# A minibinder against an Actinosynnema anti-sigma factor antagonist

The starting design is a 70-residue helical minibinder that lays its first two helices against an anti-sigma factor antagonist from Actinosynnema.

Target: MDGQTGAVTRESDGVLITRITGEVDAASTDPIRAEVLDQLDQATGALVLDLREVVFFGSSGISLLAESYARAQRRGLALAVVADQRAVLRPLQVTGMADSLLIKPTLDEAVEAVRAQARQG

Starting binder: MLSFSQLQFLALLILKEYAKMAFEDNDIDYEKFRKRQKKELEYLKKATGDDDFDVEEAMDEIDEEIKKLR

Modelled complex:
């Protein structure tokens, strides 16, 4: 078992932050998706998905982000993604998902961005 | 929501991108990614019921494209 692959959520100053680690593929995605969607259902204004420790991001990861984006839109939540590595950025760019997402290279920037968006809404 | 056909197309697109990254940076373990992406394509084929989608043929086509980069 890859004990390093998973998703853990914490709260920082009113923003939920779900850190995803390891390899996001068909074998690992079910518990990750369950955590992310549960946090989206519990969030009151914003969720940040921190992908900086993801080392593999396949089509299951793209599907998760598309589902998360759609759910956030339906619930009026601000959603941001933290990513700074090619393993995540390249899949997001080549699939066109990067055009829909608020992506920041650092956690602080992502938190500030979702707070700014939540205040406007 | 993405259709399963769109997800199949995206999986192939991502595999090609990872192959490009492996040529740019030796730190990318393309063979590990290829094995996992094959599992992704098999899952999507099963979920869509797309009996006409040949996962081995799609993977072979990408392997041929990668050979051209060398």
């Amino acid at each position: 078992m890859d004990g390093q692959t998973g998703a853990v959520t914490r709260e920082s100053d009113g923003v939920l932050i779900t850190r995803i680690t390891g390899e996001v593929d068909a074998a690992s995605t079910d518990p990750i998706r369950a955590e992310v969607l549960d946090q989206l259902d519990q969030a009151t204004g914003a969720l940040v998905l921190d992908l900086r420790e993801v080392v593999f991001f396949g089509s299951s990861g793209i599907s998760l982000l598309a589902e998360s984006y759609a759910r956030a839109q339906r619930r009026g939540l601000a959603l941001a993604v933290v990513a700074d590595q090619r393993a995540v950025l390249r899949p997001l760019q080549v699939t066109g998902m990067a055009d829909s997402l608020l992506i920041k290279p650092t956690l602080d920037e992502a938190v500030e961005a979702v707070r700014a968006q939540a205040r406007q809404g | 929501m993405l259709s399963f056909s769109q997800l199949q197309f995206l999986a192939l697109l991502i595999l090609k991108e990872y192959a490009k990254m492996a040529f740019e940076d030796n730190d990318i373990d393309y063979e590990k990614f290829r094995k996992r992406q094959k599992k992704e394509l098999e899952y999507l084929k099963k979920a869509t019921g797309d009996d006409d989608f040949d996962v081995e043929e799609a993977m072979d086509e990408i392997d041929e494209e990668i050979k051209k980069l060398r």

On the binder's first helix, L10, L13, I14 and Y18 cover a largely hydrophobic target surface around F56, I62, P91, V94 and T95, while E17, E24 and D25 pair with target R86 and R90. The second helix brings F33, R36 and E40 up to the target loops carrying E23, D25, A26 and F56.

All structures here are models, and the effects on binding are computed estimates that no experiment has tested. Each mutant is compared with its parent, the best design so far, and substitutions are always in the binder.

1. K32F+E40W. K32 has no steady target contact, while E40 lies against target D25 and A26 and hydrogen-bonds to S60 and the A26 backbone. Predicted binding worsens sharply, and the model cannot place the mutant with confidence. An indole may be too bulky for this polar niche, though K32F could also contribute.

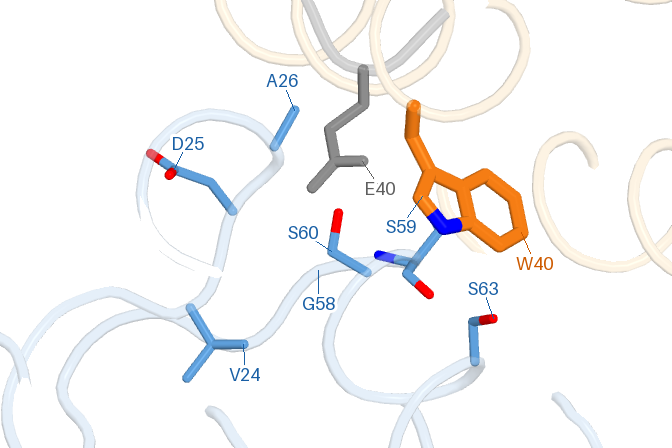
E40W near target D25, A26 and S60, with the old side chain gray, the new one orange and target residues blue. Throughout, dashed lines are the polar contacts of just the one model drawn; the text counts only contacts that most of the models share.

2. I14Q+E17R. I14 rests on target G58, S59, I62, P91 and T95, and E17 touches V94 and forms a salt bridge with R90. We'd expect this mutant to bind far more weakly than the parent. No reliable pose emerges. Either change could be responsible, since one puts an amide on a hydrophobic patch and the other sets a positive charge beside an arginine.

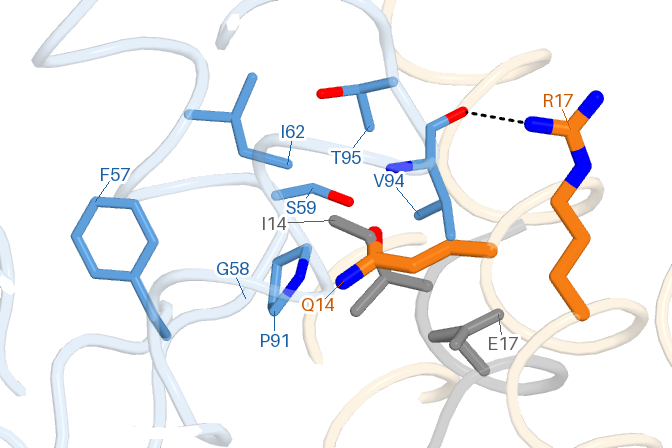
I14Q and E17R, with target I62, P91, V94 and T95.

3. I14L+Y18R+E24Q. I14 occupies that same patch, and E24 pairs with target R90. Y18 contacts target F56, A87 and P91 and hydrogen-bonds to the backbone of F57 and A87. The prediction is a regression from the parent, with an uncertain binding mode. Trading a ring for a cation near the target's arginines looks unfavorable, but the reshaped residue 14 or the lost charge at 24 may also matter.

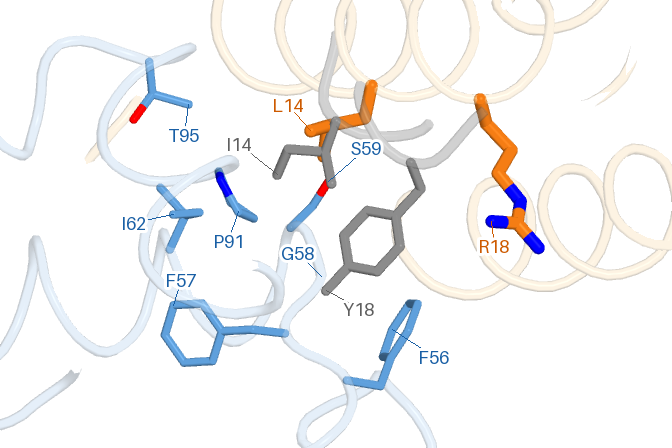
I14L and Y18R, with target F56, F57, I62 and P91.

4. L2Q+L13D. L2 makes no lasting contact, whereas L13 leans on target V94 and T95. With these substitutions, predicted affinity falls steeply, and the mutant finds no dependable pose. A carboxylate against valine is the likelier culprit, because it would shed water without gaining a charged partner.

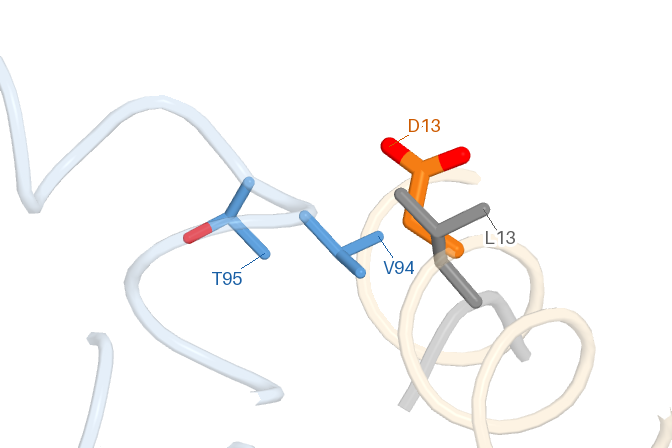
L13D beside target V94 and T95.

5. Y18T+F33A+E40N. Y18 and F33 both touch target F56, and E40 bonds to target A26 and S60. This mutant is expected to bind much less tightly than the parent. Its placement is unresolved. Removing both rings plausibly leaves target F56 poorly covered, and the effect of E40N cannot be read separately.

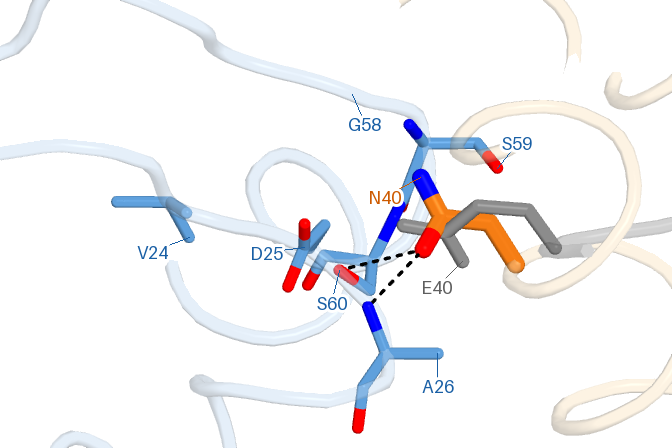
E40N among target D25, A26, S59 and S60.

6. L7I+Y18F+R36Y. L7 only grazes target S59 and S63, Y18 bonds to the target backbone, and R36 forms salt bridges with target E23 and D25. Modelled binding worsens. I7 settles against both serines, but F18 keeps only its contact with target P91. Y36 touches target F56 and hydrogen-bonds to E23 without replacing the salt bridges, and binder E24 loses target R90. The missing hydroxyl and charge pairs probably outweigh the added packing.

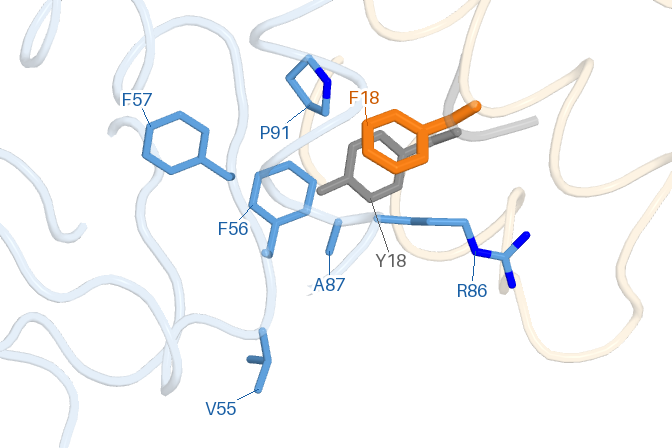
Y18F, with target F56, F57, A87 and P91.

7. Q6E+Y18T. Q6 has no regular partner on the target, while Y18 spans target F56, A87 and P91. We'd expect far weaker binding than the parent's, and the model offers no trustworthy complex. Threonine is probably too short to reproduce the tyrosine's packing or reach its backbone partners.

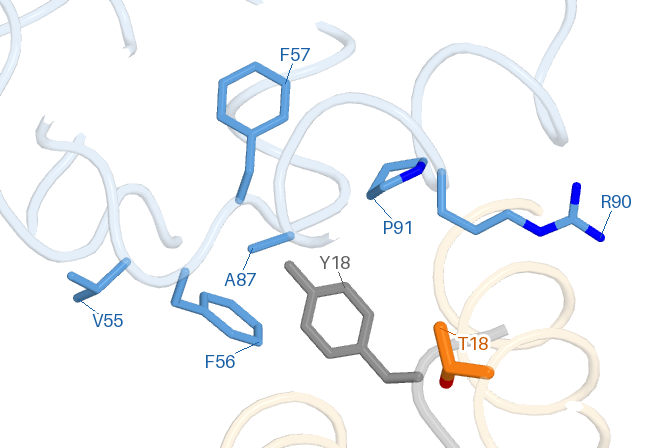
Y18T near target F56, F57, A87 and P91.

8. M21D+Q37M. M21 lies along target R86 and R90, and Q37 just brushes target F56. The computed result is a large step back, with no well-defined pose. Aspartate might seem suited to arginines, but it gives up methionine's long nonpolar surface and crowds an already acidic stretch of the binder. Q37M may share the blame.

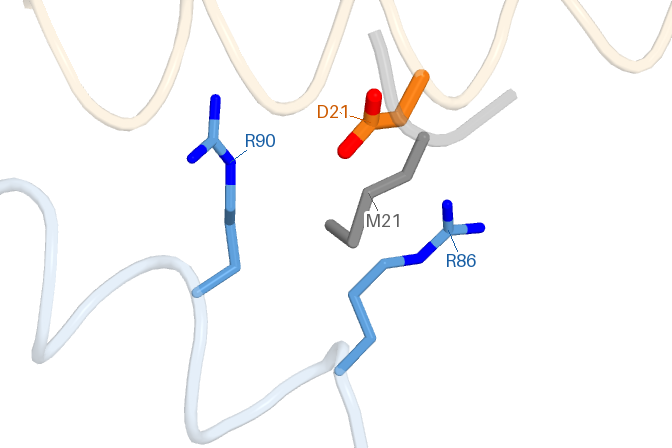
M21D beside target R86 and R90.

9. Y18T+I66V. Y18 sits between target F56 and P91, while I66, on the third helix, has no steady target contact. Affinity is predicted to drop heavily, again without a secure pose. Y18T has now fared this way with different companions, here a mild one, which points to the loss of the tyrosine.

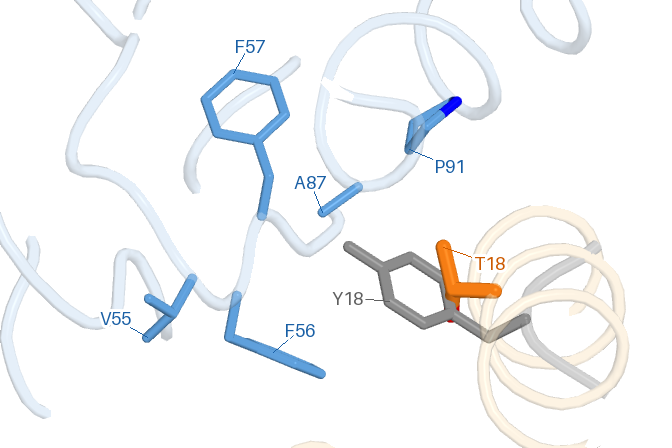
Y18T, with target V55, F56, F57, A87 and P91.

10. L2I+I14T. L2 is not steadily engaged, and I14 nestles among target G58, I62 and P91. The mutant should bind less tightly than the parent, by prediction, and its orientation is in doubt. Threonine keeps the β-branch but is smaller and more polar. Together with the glutamine and leucine mutants, this suggests that both shape and hydrophobicity matter at 14, although none changes that position alone.

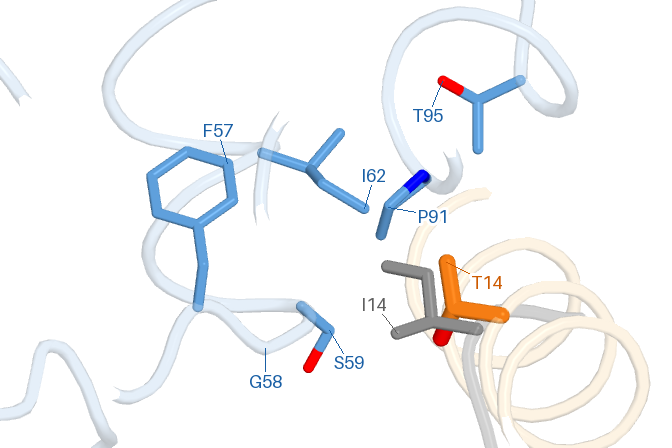
I14T near target G58, S59, I62, P91 and T95.

11. L7E+E17Q+E40I. L7 skims target S59 and S63, E17 pairs with target R90, and E40 bonds to target A26 and S60. Predicted binding deteriorates greatly, and no convincing complex forms. Glutamine cannot make the salt bridge and isoleucine has no side-chain hydrogen bonds to offer, so polar anchors are probably lost on both helices.

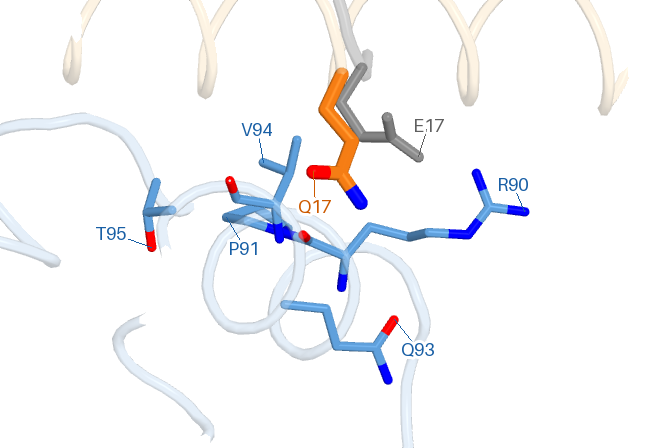
E17Q laid onto the earlier design's pose, near target R90 and V94.

12. M21Y+E40Q. M21 contacts target R86 and R90, and E40 sits by target D25, A26 and S60. We'd expect this mutant to be a much weaker binder than the parent. It cannot be positioned reliably, so contacts don't explain the result. A rigid ring may fit the arginines less well than methionine, or glutamine may bond poorly at 40.

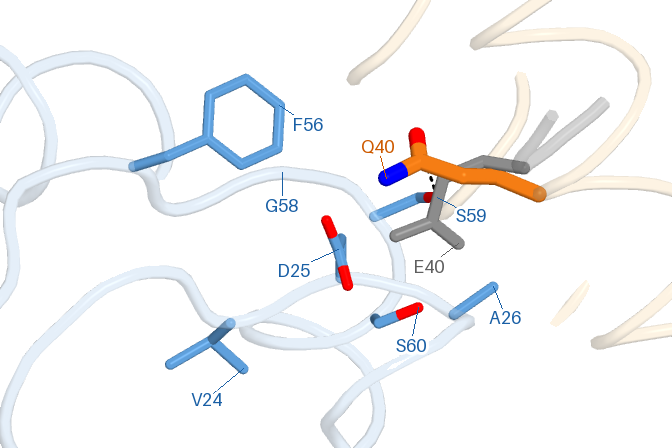
E40Q beside target D25, A26 and S60.

13. E17D+Q37E. E17 contacts target R90 and V94, while Q37 makes only a glancing contact with target F56. The prediction is an improvement, and this mutant becomes the parent. D17 keeps both the salt bridge and the V94 contact, and E37 hydrogen-bonds to the side chain and backbone of target S59. Binder Y43 now engages target T29 and D30, although Y18 lets go of A87. The gain may come from holding the target's S59 region more firmly while preserving the charge at 17.

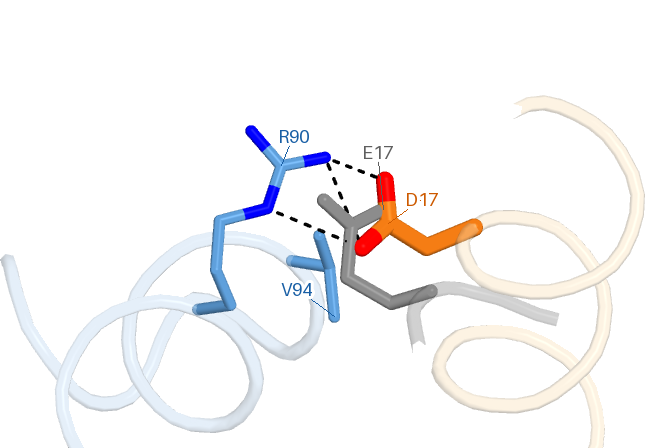
E17D, with target R90 and V94.

14. R36K+E40N+Y43K. R36 pairs with target E23 and D25. E40 bonds to target A26 and S60 but lies close to the like-charged D25, and Y43 touches target A26, T29 and S60 and bonds to D30. Predicted affinity rises substantially, and all three substitutions are carried forward. K36 retains the salt bridges, N40 hydrogen-bonds to target S59 and S60, and K43 pairs with D30 and bonds to the A26 backbone. Removing an acid and adding a base probably suits this acidic edge of the target. E40N also appeared in mutant 5, whose loss may therefore reflect the missing rings.

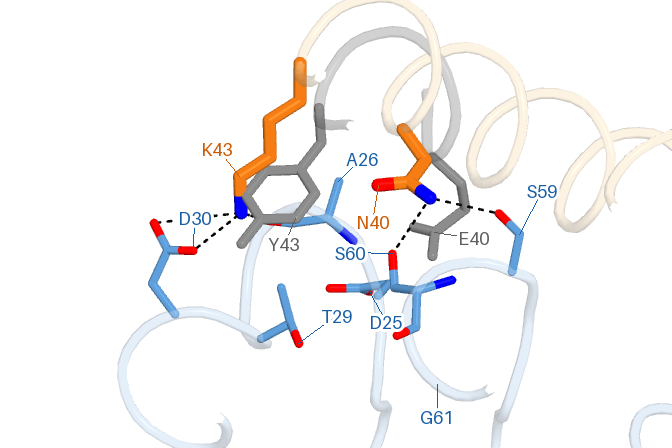
E40N and Y43K, with target D25, A26, D30, S59 and S60.

15. L2F+K32Y. In the current parent, L2 barely reaches target S63, and K32 forms a salt bridge with target E23. This mutant is expected to bind more tightly, and it takes over as the parent. F2 lies across target I62, S63 and A66, while Y32 hydrogen-bonds to E23 and rests on F56. Binder M21 slips off target R90. Both rings seem to add useful packing at the rim of the interface, and their shares cannot be separated.

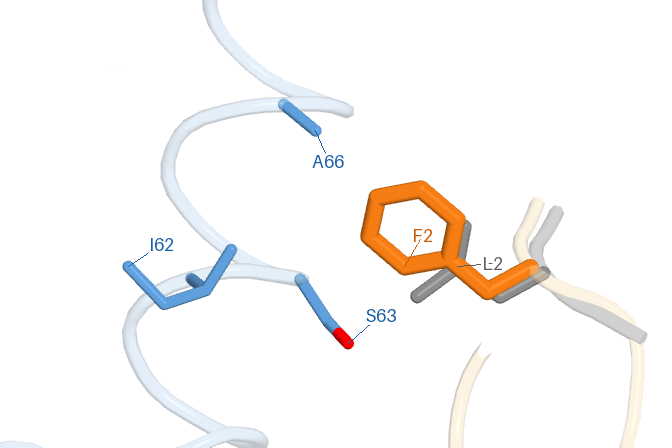
L2F against target I62, S63 and A66.

16. F2L+L7I+L13A. F2 covers target I62, S63 and A66, L7 lightly touches target S59 and S63, and L13 is marginally in contact with target V94 and T95. Modelled binding worsens, so the parent stays. L2 keeps only S63, I7 remains peripheral, and A13 contacts T95. Binder Y32 also loses target F56. Reduced aromatic packing is the likely cost, consistent with a useful role for F2.

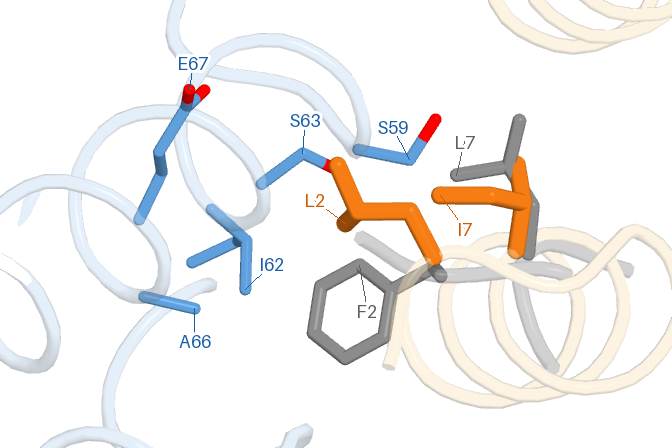
F2L and L7I, with target S59, I62, S63 and A66.

17. L7R+N40I. L7 sits at the fringe of target S59 and S63, while N40 contacts target A26 and S60 and hydrogen-bonds to S59. We'd expect far weaker binding than the parent's, and the pose becomes uncertain. As in mutant 11, isoleucine at 40 comes with a charge at 7, so either lost hydrogen bonding or a poorly accommodated charge could be responsible.

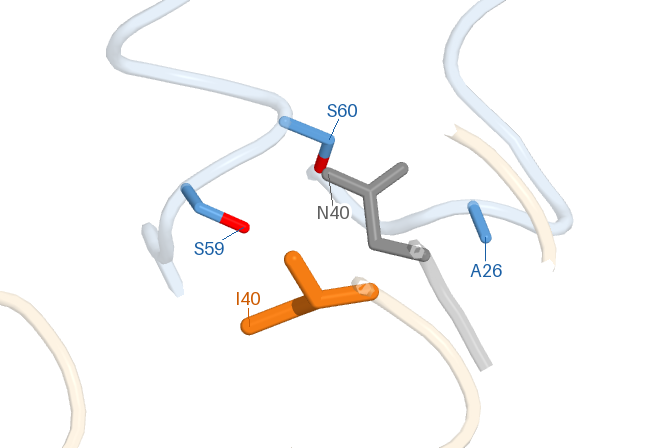
N40I laid onto the earlier design's pose, near target A26, S59 and S60.

The best design is mutant 15, which carries L2F+E17D+K32Y+R36K+Q37E+E40N+Y43K. It is predicted to bind far better than the starting design, with a confidently modelled interface.

Final binder: MFSFSQLQFLALLILKDYAKMAFEDNDIDYEYFRKKEKKNLEKLKKATGDDDFDVEEAMDEIDEEIKKLR

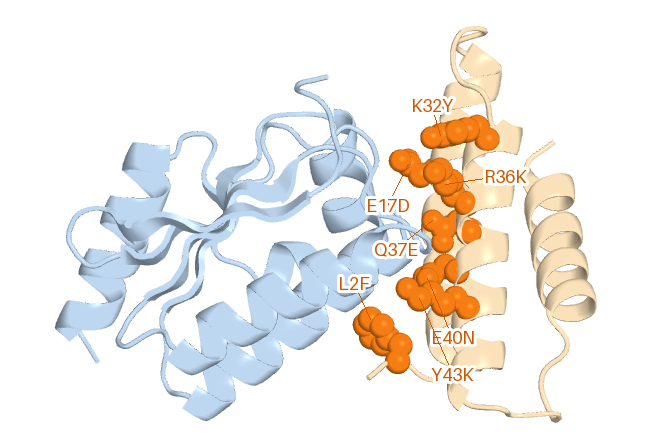
The final complex, with the target pale blue, the binder pale orange and side chains that differ from the start as orange spheres.

For this target, the predictions favor hydrophobic packing flanked by matched charges. Binder L10 and I14 cover the patch around target I62, P91 and T95, and F2 extends that cover to A66. Aromatics at binder 32 and 33 rest on target F56, and M21 lies along target R86. An acid at binder 17 meets target R90, while lysines at 36 and 43 meet target E23, D25 and D30. Between them, target S59 and S60 suit hydrogen-bonding partners, here E37 and the small, neutral N40.

The predictions argue against polar residues at binder 14, charges at 7 or 13, loss of the acid at 17, and bulky or nonpolar side chains at 40. Y18 is also worth keeping: it is not among the final model's steady contacts, but every mutant that replaced it fared worse. Since all these substitutions were made in combination, the preference at any single position remains an inference.